Side-chain swaps in an antibody Fv modelled against a Kushneria DUF3892 protein

The target was a DUF3892 domain-containing protein from Kushneria, possibly a single domain of it, with the sequence: MHYRRVMATGCDPRGRITRLCNFSTGWVLVTATQAIREIETGRCQYYIQDDCGSSDLIVTRDREGCQLQVDPAGASRITLVNLLNC

The starting heavy (HC) and light (LC) variable domains, each numbered sequentially, were: VH: QVQLQESGPGLVKPSETLSLTCTVSGGSISSGLQQWGWIRQPPGKGLEWIGSIVLGRLTLYNPSLKSRVTISVDTSKNQFSLKMNSMTAADTAVYYCARTEDYFSETEERIEANSFAYWGQGTLVTVSS VL: QSALTQPPSVSGAPGQRVAISCTGSSANIGPDNYVHWYQQLPRTAPKLLIYGNNKRPSGVPDRFSGSQSGTSASLVITGLQPEDEADYFCQSSDESTEYRVFGTGTKVTVL

A model of the two together, with the target as the first chain:
Amino acid sequence: MHYRRVMATGCDPRGRITRLCNFSTGWVLVTATQAIREIETGRCQYYIQDDCGSSDLIVTRDREGCQLQVDPAGASRITLVNLLNC
Amino acid sequence: QVQLQESGPGLVKPSETLSLTCTVSGGSISSGLQQWGWIRQPPGKGLEWIGSIVLGRLTLYNPSLKSRVTISVDTSKNQFSLKMNSMTAADTAVYYCARTEDYFSETEERIEANSFAYWGQGTLVTVSS
Amino acid sequence: QSALTQPPSVSGAPGQRVAISCTGSSANIGPDNYVHWYQQLPRTAPKLLIYGNNKRPSGVPDRFSGSQSGTSASLVITGLQPEDEADYFCQSSDESTEYRVFGTGTKVTVL
Repeated sequence: MHYRRVMATGCDPRGRITRLCNFSTGWVLVTATQAIREIETGRCQYYIQDDCGSSDLIVTRDREGCQLQVDPAGASRITLVNLLNC
Repeated sequence: QVQLQESGPGLVKPSETLSLTCTVSGGSISSGLQQWGWIRQPPGKGLEWIGSIVLGRLTLYNPSLKSRVTISVDTSKNQFSLKMNSMTAADTAVYYCARTEDYFSETEERIEANSFAYWGQGTLVTVSS
Repeated sequence: QSALTQPPSVSGAPGQRVAISCTGSSANIGPDNYVHWYQQLPRTAPKLLIYGNNKRPSGVPDRFSGSQSGTSASLVITGLQPEDEADYFCQSSDESTEYRVFGTGTKVTVL
């Protein structure tokens, strides 16, 4: 299991997360579809981090399919939409 | 073909602030996921990453230098700059600006690497009274 | 901040093979922390030679190759040429968002 810090996100016009970005390691961008696949198979875990701590990204499902959200049990205060846009 | 060129003073007095500018041509500093960095090399010694800026505002700094370094962007001039406070003789070095390059994975579901593919020619900064 | 460790120098005759090690830790060499290599000819800027552990940019001869295993990486030069006499640096990233690290550098001498 790799832990990957998310530093920026990209969205579609509806505000759904389509990509995750990092600038400090060798991964730069991954599509949301690929990240969901990696989370659900246990290969990778994605998280956000701020002064208050860290929170994992989790996969949720609605009528339109899978999407990424911040685990509400996490310690961080920032949300995915408040991250820098990539 | 992206080109980078450093400009600024070659001589700085101890305790003063260094200001360098990197002018970018052949590409836009404000587009893409490329990181724009400053790297230095004391004469006869190795390379030291000072810091980088990405997305026009996210800065990453070498922790040992962070307290006295600021990197900024001027998109209208297609330039990025280094300011380093409290210079000492130990800061005498060739200063390079550089840009990373991004590479798509085989499936195009990922972008990877973050290598510094483009470098300026370097400018020697000497700290002397 | 620890640098990546490289031998200070290696040497070989023209046509021979040399290898340069780059030794790090689990914090800076591993699955997400790729190793890049730079060649620096005298009095010039570094030039990207290998990226992503083992990939060559366009224009770099195939006699240069890279590999990574565990917390170490290696640059191999086969068919050593006089113009390969230069300093070589590895570079990786720390898991922290604020750190990139270069190796200590290796001088390659062509005998």

Every structure and every effect on binding described here came from computation, and none was measured.

The first variant had tyrosine in place of HC Leu60, phenylalanine in place of HC Asn114 and threonine in place of LC Pro31. Leu60 had rested against target Phe23, Asn114 had hydrogen-bonded to the backbone of target Thr25, and Pro31 had touched target His2. Predicted affinity decreased relative to the starting sequence. Tyr60 added target Met7 and Ser24, and Thr31 kept His2, but Phe114 gave up its hydrogen bond for contact with target Val28. HC Ala113 and LC Ser93 also lost bonds to the target's 23–26 loop, so weaker anchoring there may have outweighed the added packing.

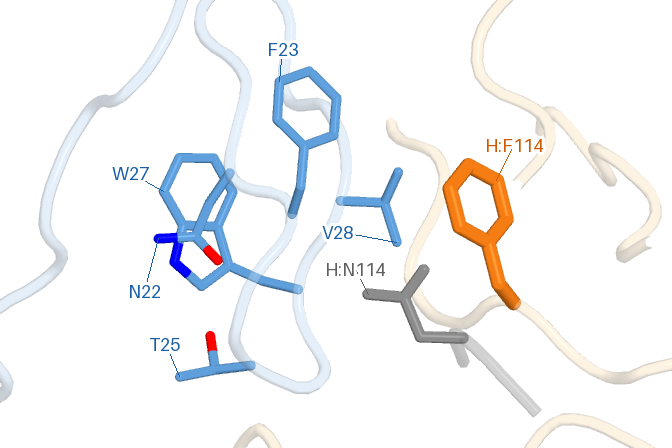
Phenylalanine in place of HC Asn114 near target Phe23, Thr25, Trp27 and Val28, with the old side chain gray, the new one orange and target residues blue. In every panel, a dashed line is a polar contact in that particular model; the description keeps to bonds found in a majority of the models.

Another variant combined histidine in place of HC Asn114, glutamate in place of LC Asp32 and serine in place of LC Glu95. Asp32 had formed a salt bridge with target Arg4, leaned on target Trp27 and bonded backbone to backbone with target Gly26. Asn114 had bonded to target Thr25, which Glu95 only grazed. The variant came out behind the parent sequence in the prediction. His114 kept the Thr25 bond and gained contacts, while Ser95 had no steady partner. Glu32 retained its polar bonds but exchanged Trp27 for target His2, a possible cost, although the contacts gave no clear explanation.

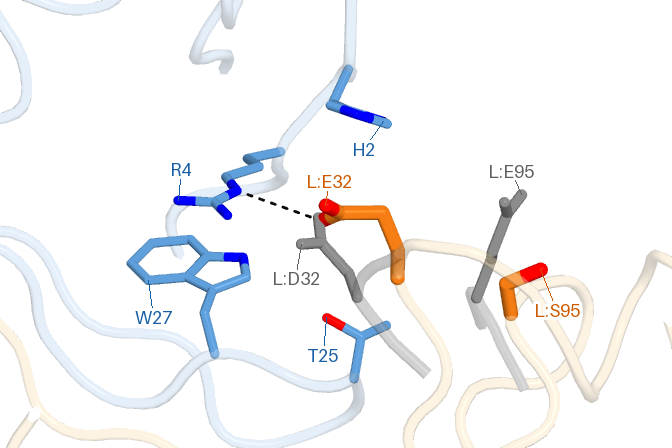
Glutamate in place of LC Asp32 and serine in place of LC Glu95, with target His2, Arg4, Thr25 and Trp27.

Leucine was tested in place of HC Ile111, a CDR-H3 residue that lay against target Val28 and Leu29 and paired with their backbone. Predicted affinity rose, and this variant became the parent sequence. The contacts were unchanged. Leucine branches farther from the backbone than isoleucine and may simply have fitted this hydrophobic strand better.

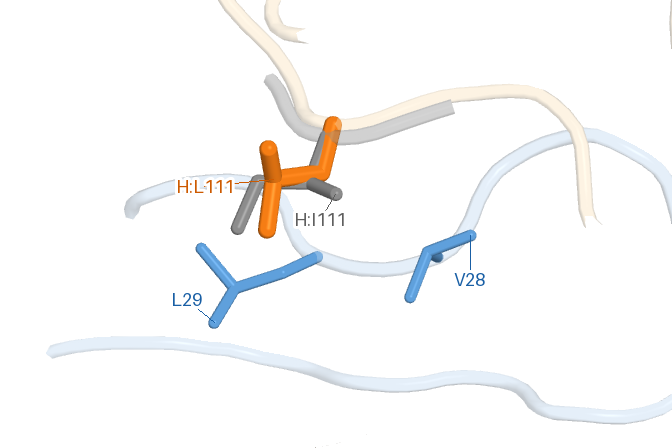
Leucine in place of HC Ile111, with target Val28 and Leu29.

Arginine in place of HC Leu33 was paired with tyrosine in place of HC Arg110. Leu33, in CDR-H1, had covered target Phe23, Val28 and Leu29, while Arg110 had touched target Trp27 and Val30, close to the like charge of target Arg4. The predicted effect was strongly negative. Tyr110 kept both contacts, added target Gln34 and hydrogen-bonded to target Glu38. Arg33, however, made no lasting contact, and HC Leu55 and Arg57 left target Leu84. Bringing a charge to a hydrophobic patch was the likelier cause.

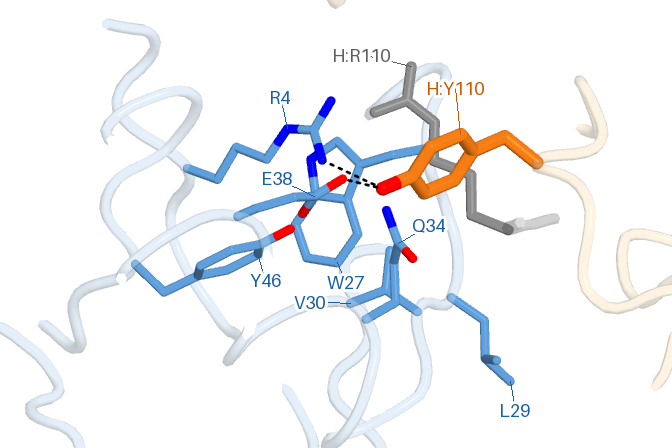
Tyrosine in place of HC Arg110, with target Arg4, Trp27, Val30, Gln34 and Glu38.

Aspartate in place of HC Glu112 was combined with phenylalanine in place of LC Asp32. Glu112 had only brushed target residues 26–28, whereas Asp32 had engaged target Arg4, Gly26 and Trp27. Predicted affinity fell. Asp112 had no stable contact, and Phe32 lay against target His2, Arg43 and Cys44, without the salt bridge or backbone bond. An aromatic ring probably could not make up for the acid beside Arg4.

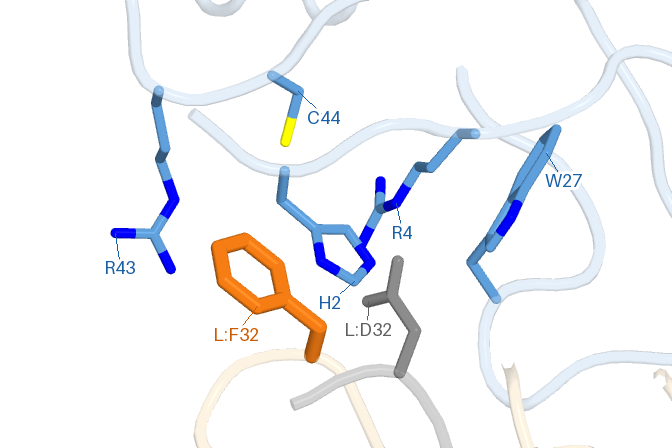
Phenylalanine in place of LC Asp32, with target His2, Arg4, Trp27, Arg43 and Cys44.

Arginine was introduced in place of LC Ser93, which had hydrogen-bonded to the backbone of target Ser24. The swap was predicted to destabilize the complex. Arg93 touched target Thr25 without forming that bond, and LC Arg100 lost its bond to the backbone of target Phe23. A second long, positive side chain in CDR-L3 may have disturbed the fit around this loop.

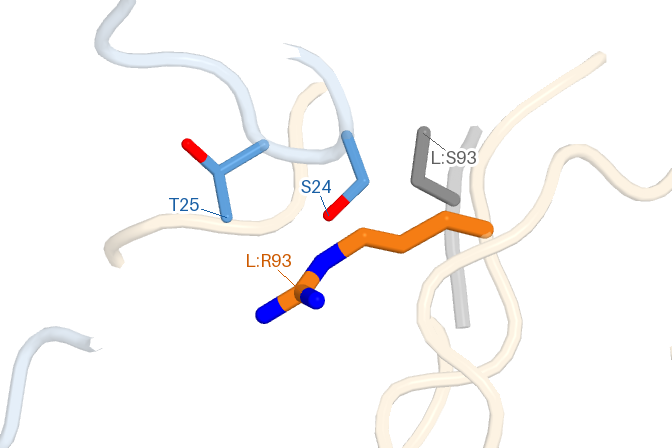
Arginine in place of LC Ser93, with target Ser24 and Thr25.

The next variant had glycine in place of HC Ala113, whose backbone had bonded to that of target Gly26. Predicted affinity was essentially unchanged, and the parent sequence was retained. Glycine made the same bond, suggesting that the methyl group contributed little.

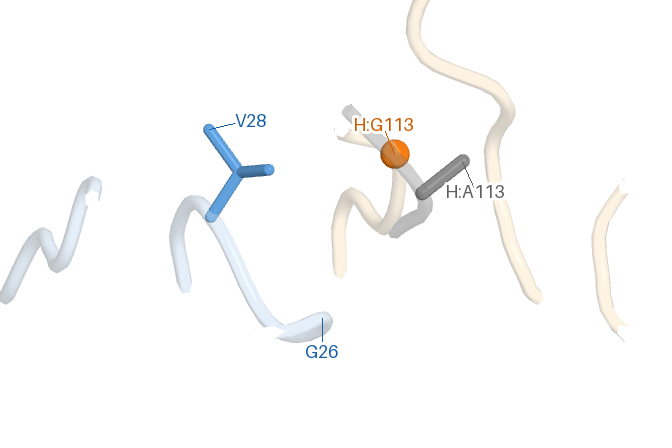
Glycine in place of HC Ala113, with target Gly26 and Val28.

One variant carried phenylalanine in place of HC Leu33, valine in place of HC Leu111 and aspartate in place of HC Ala113. Both leucines had contacted target Val28 and Leu29, Leu33 also meeting target Phe23, and Ala113 had bonded to target Gly26. Predicted affinity decreased sharply. Phe33 exchanged Val28 for target Cys86, Val111 kept its contacts, and Asp113 lost the backbone bond. An acid at this close approach plausibly disrupted the pairing, though the other swaps could have shared the cost.

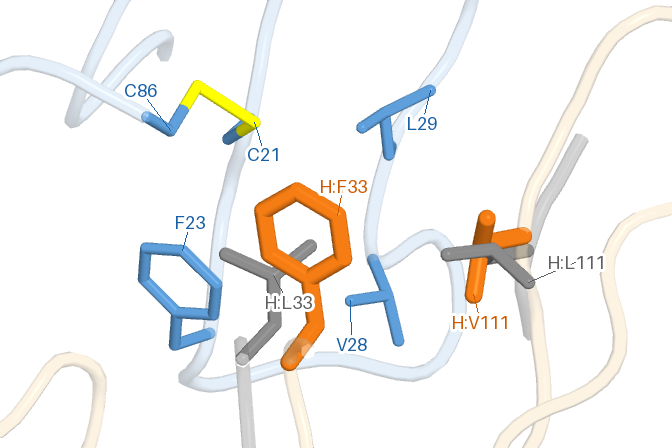
Phenylalanine in place of HC Leu33 and valine in place of HC Leu111, with target Phe23, Val28, Leu29 and Cys86.

Valine in place of HC Asn114 was tested with asparagine in place of LC Asp32 and leucine in place of LC Glu98. Asn114 had bonded to target Thr25, Asp32 had engaged target Arg4, Gly26 and Trp27, and Glu98 had touched target Ser24 and formed a salt bridge with target Arg5. This variant came out far behind in the prediction. Val114 lost steady contact, and Asn32 bonded only to the backbone of target Tyr3. Leu98 spread over target Met7 and residues 22–24, while HC Leu33 and Leu60 slipped off target Phe23. The new hydrophobic contacts apparently did not repay the combined losses.

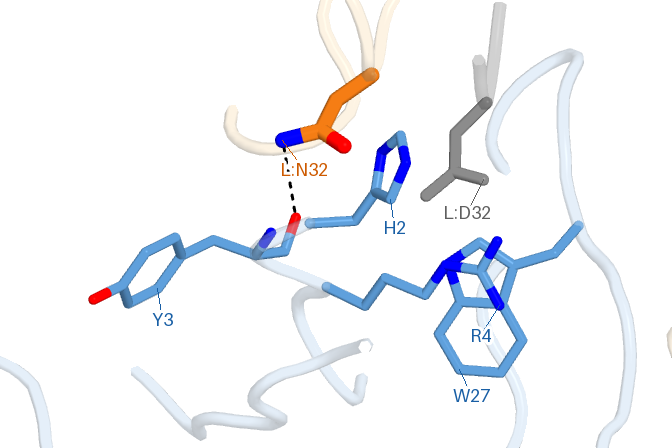
Asparagine in place of LC Asp32, with target His2, Tyr3, Arg4 and Trp27.

A CDR-H3 variant had tyrosine in place of HC Asp102, proline in place of HC Glu108 and glycine in place of HC Ala113. These had respectively touched target Val28, formed a salt bridge with target Arg43 and bonded to target Gly26. Predicted affinity increased, and all three swaps entered the parent sequence. Tyr102 only skimmed Val28, Pro108 had no steady contact, and Gly113 kept its bond. Nearby, HC Glu109 gained a hydrogen bond and packing with target Thr31, and LC Arg100 bonded to the backbone of target Ser24. Since glycine alone had been neutral, the gain may have come from the other swaps, perhaps through proline stiffening the loop.

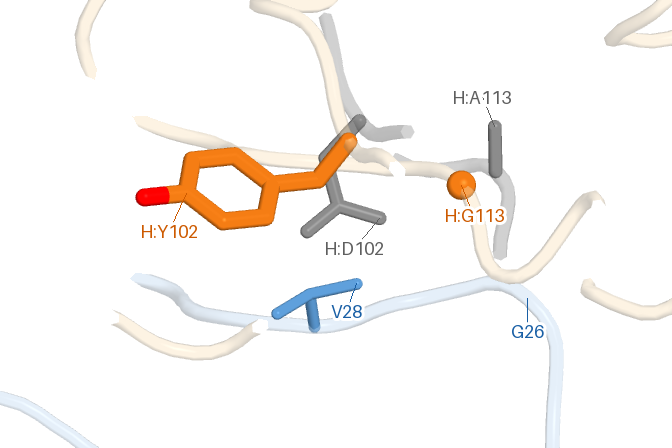
Glycine in place of HC Ala113 and tyrosine in place of HC Asp102, with target Gly26 and Val28.

Methionine in place of HC Leu33 was paired with glutamate in place of LC Asp32. Leu33 had covered target Phe23, Val28 and Leu29, and Asp32 had by then added a hydrogen bond with target His2 to its contacts with target Arg4, Gly26 and Trp27. The predicted effect was negative. Met33 reached the same partners, but Glu32 lost the His2 bond and, as before, the Trp27 contact. The site seemed to suit the shorter acid, although methionine's flexibility may also have mattered.

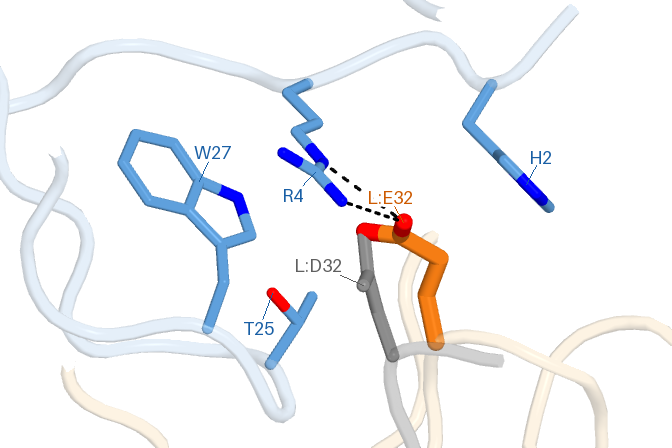
Glutamate in place of LC Asp32, with target His2, Arg4, Thr25 and Trp27.

Threonine was then tried in place of HC Gly113, the backbone partner of target Gly26. Predicted affinity fell. That bond survived and HC Tyr102 settled against target Val28, but LC Arg100 lost its bond to target Ser24. The position appeared to have little room for anything larger than alanine.

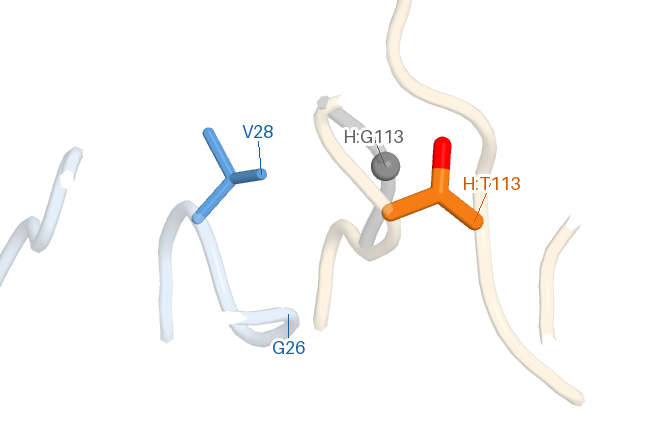
Threonine in place of HC Gly113, with target Gly26 and Val28.

A further variant had serine in place of HC Val54, which had met target Phe23, and tyrosine in place of LC Ser93, by then only in light contact with target Ser24 and Thr25. It came out level with the parent sequence in the prediction and was not carried forward. Ser54 still touched Phe23, Tyr93 lay over target Thr25 and Gly26, and LC Arg100 lost its Ser24 bond. Gains and losses may have cancelled, but bulk alone seemed not to explain the earlier result with Arg93.

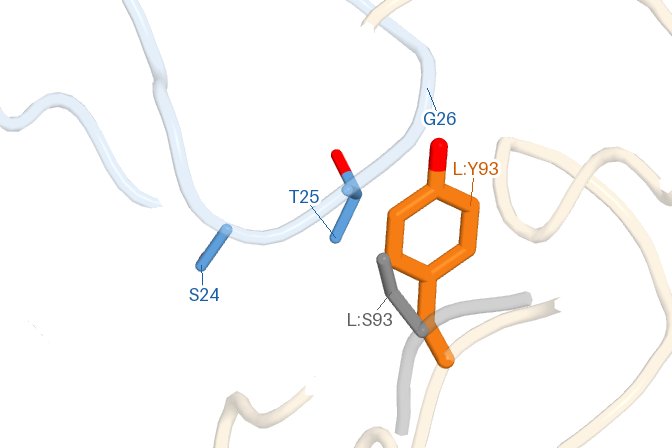
Tyrosine in place of LC Ser93, with target Ser24, Thr25 and Gly26.

Glutamine was introduced in place of LC Glu98, which had paired with target Arg5 and touched target Ser24. Predicted affinity held steady, and the parent sequence stayed. Gln98 made no persistent contact, and LC Arg100 again lost its Ser24 bond. The salt bridge thus appeared dispensable, as exposed ion pairs often are.

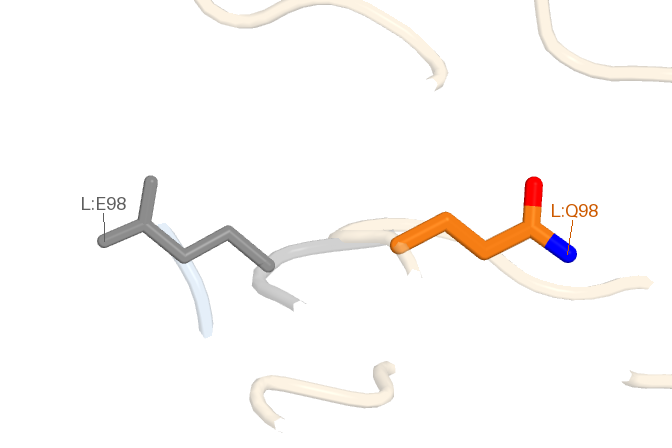
Glutamine in place of LC Glu98, with the old binder overlaid on the new pose and no target residue near enough to draw.

Lysine in place of HC Arg57 was combined with tyrosine in place of HC Leu58 and alanine in place of LC Ser93. Both CDR-H2 residues had touched target Leu84, Leu58 also meeting target Phe23, and Ser93 had grazed target Ser24 and Thr25. The predicted effect was neutral, and the swaps were not kept. All three positions retained their contacts. Tyr58 added target Met7, a gain perhaps offset by HC Leu33 leaving Phe23.

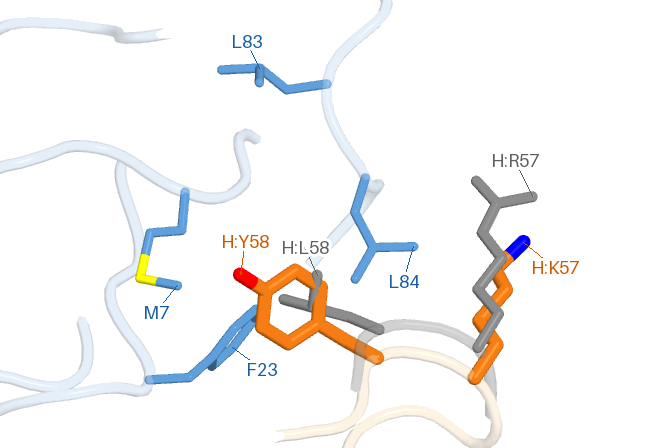
Tyrosine in place of HC Leu58 and lysine in place of HC Arg57, with target Met7, Phe23 and Leu84.

Serine in place of HC Arg110 was paired with phenylalanine in place of LC Arg100. Arg110 had touched target Val30 and formed a salt bridge with target Glu38 while lying near target Arg4, and Arg100 had bonded to the backbone of target Phe23 and Ser24. The pair was predicted to stabilize the complex and joined the parent sequence. Ser110 kept only the Val30 contact, and Phe100 lightly touched target residues 23–25. With polar bonds lost, the contacts did not readily explain the gain. Relief of repulsion from Arg4 was one possibility, but neither swap was tested alone.

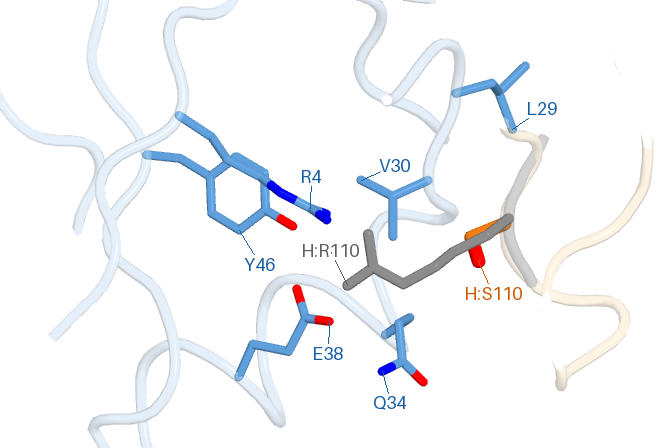
Serine in place of HC Arg110, with target Arg4, Val30, Gln34 and Glu38.

Asparagine was tested in place of HC Gln35, which had hydrogen-bonded to the backbone of target Phe23. Predicted affinity hardly moved, and glutamine was retained. Asn35 made the same bond, so either amide seemed able to reach.

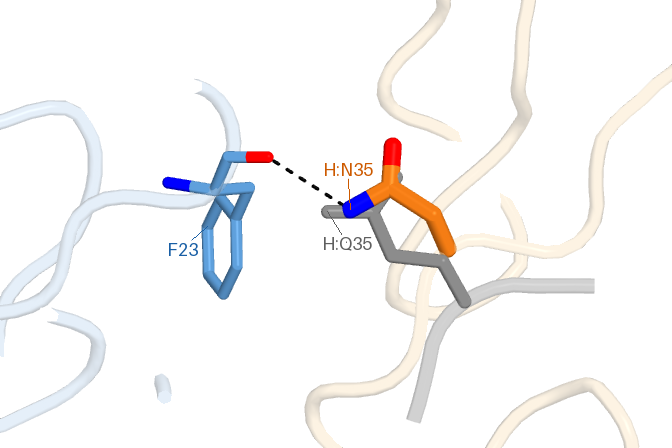
Asparagine in place of HC Gln35, with target Phe23.

The best design carried HC Tyr102, Pro108, Ser110, Leu111 and Gly113, together with LC Phe100. It came out far ahead of the starting sequence in the prediction, with a confidently modelled interface, and its sequence was: VH: QVQLQESGPGLVKPSETLSLTCTVSGGSISSGLQQWGWIRQPPGKGLEWIGSIVLGRLTLYNPSLKSRVTISVDTSKNQFSLKMNSMTAADTAVYYCARTEYYFSETPESLEGNSFAYWGQGTLVTVSS VL: QSALTQPPSVSGAPGQRVAISCTGSSANIGPDNYVHWYQQLPRTAPKLLIYGNNKRPSGVPDRFSGSQSGTSASLVITGLQPEDEADYFCQSSDESTEYFVFGTGTKVTVL

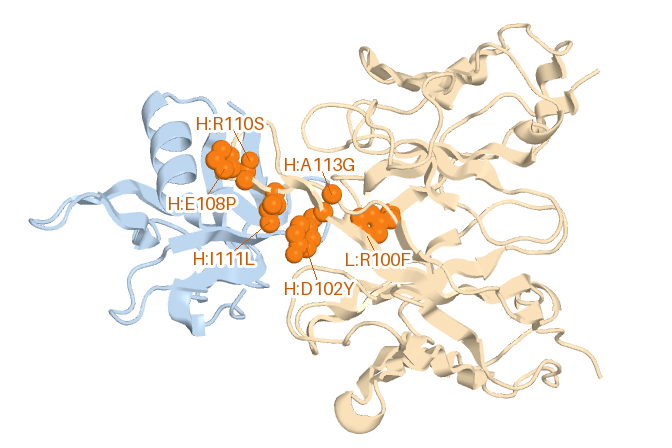
The whole final complex, with the target pale blue, the binder pale orange and side chains that differ from the start as orange spheres.

Overall, the predictions favored a hydrophobic cover over target Phe23, Val28, Leu29 and Leu84, supplied mainly by HC Leu33, Leu55, Leu58 and Leu60. They also favored CDR-H3 pairing with the target backbone from Gly26 to Thr31, with leucine at HC 111, glycine or alanine at HC 113, and HC Glu109 reaching target Arg37. The preferred polar anchors were an amide at HC 35, asparagine at HC 114 and aspartate at LC 32 beside target Arg4. Every variant that replaced HC Leu33, HC Asn114 or LC Asp32 fell behind, although none changed those residues singly. Salt bridges to target Arg5, Glu38 and Arg43 appeared expendable, and serine at HC 110 with phenylalanine at LC 100 was preferred to the original arginines. The predictions argued against charge on the hydrophobic patch, larger side chains at HC 113, arginine at LC 93, and trading polar anchors for extra packing.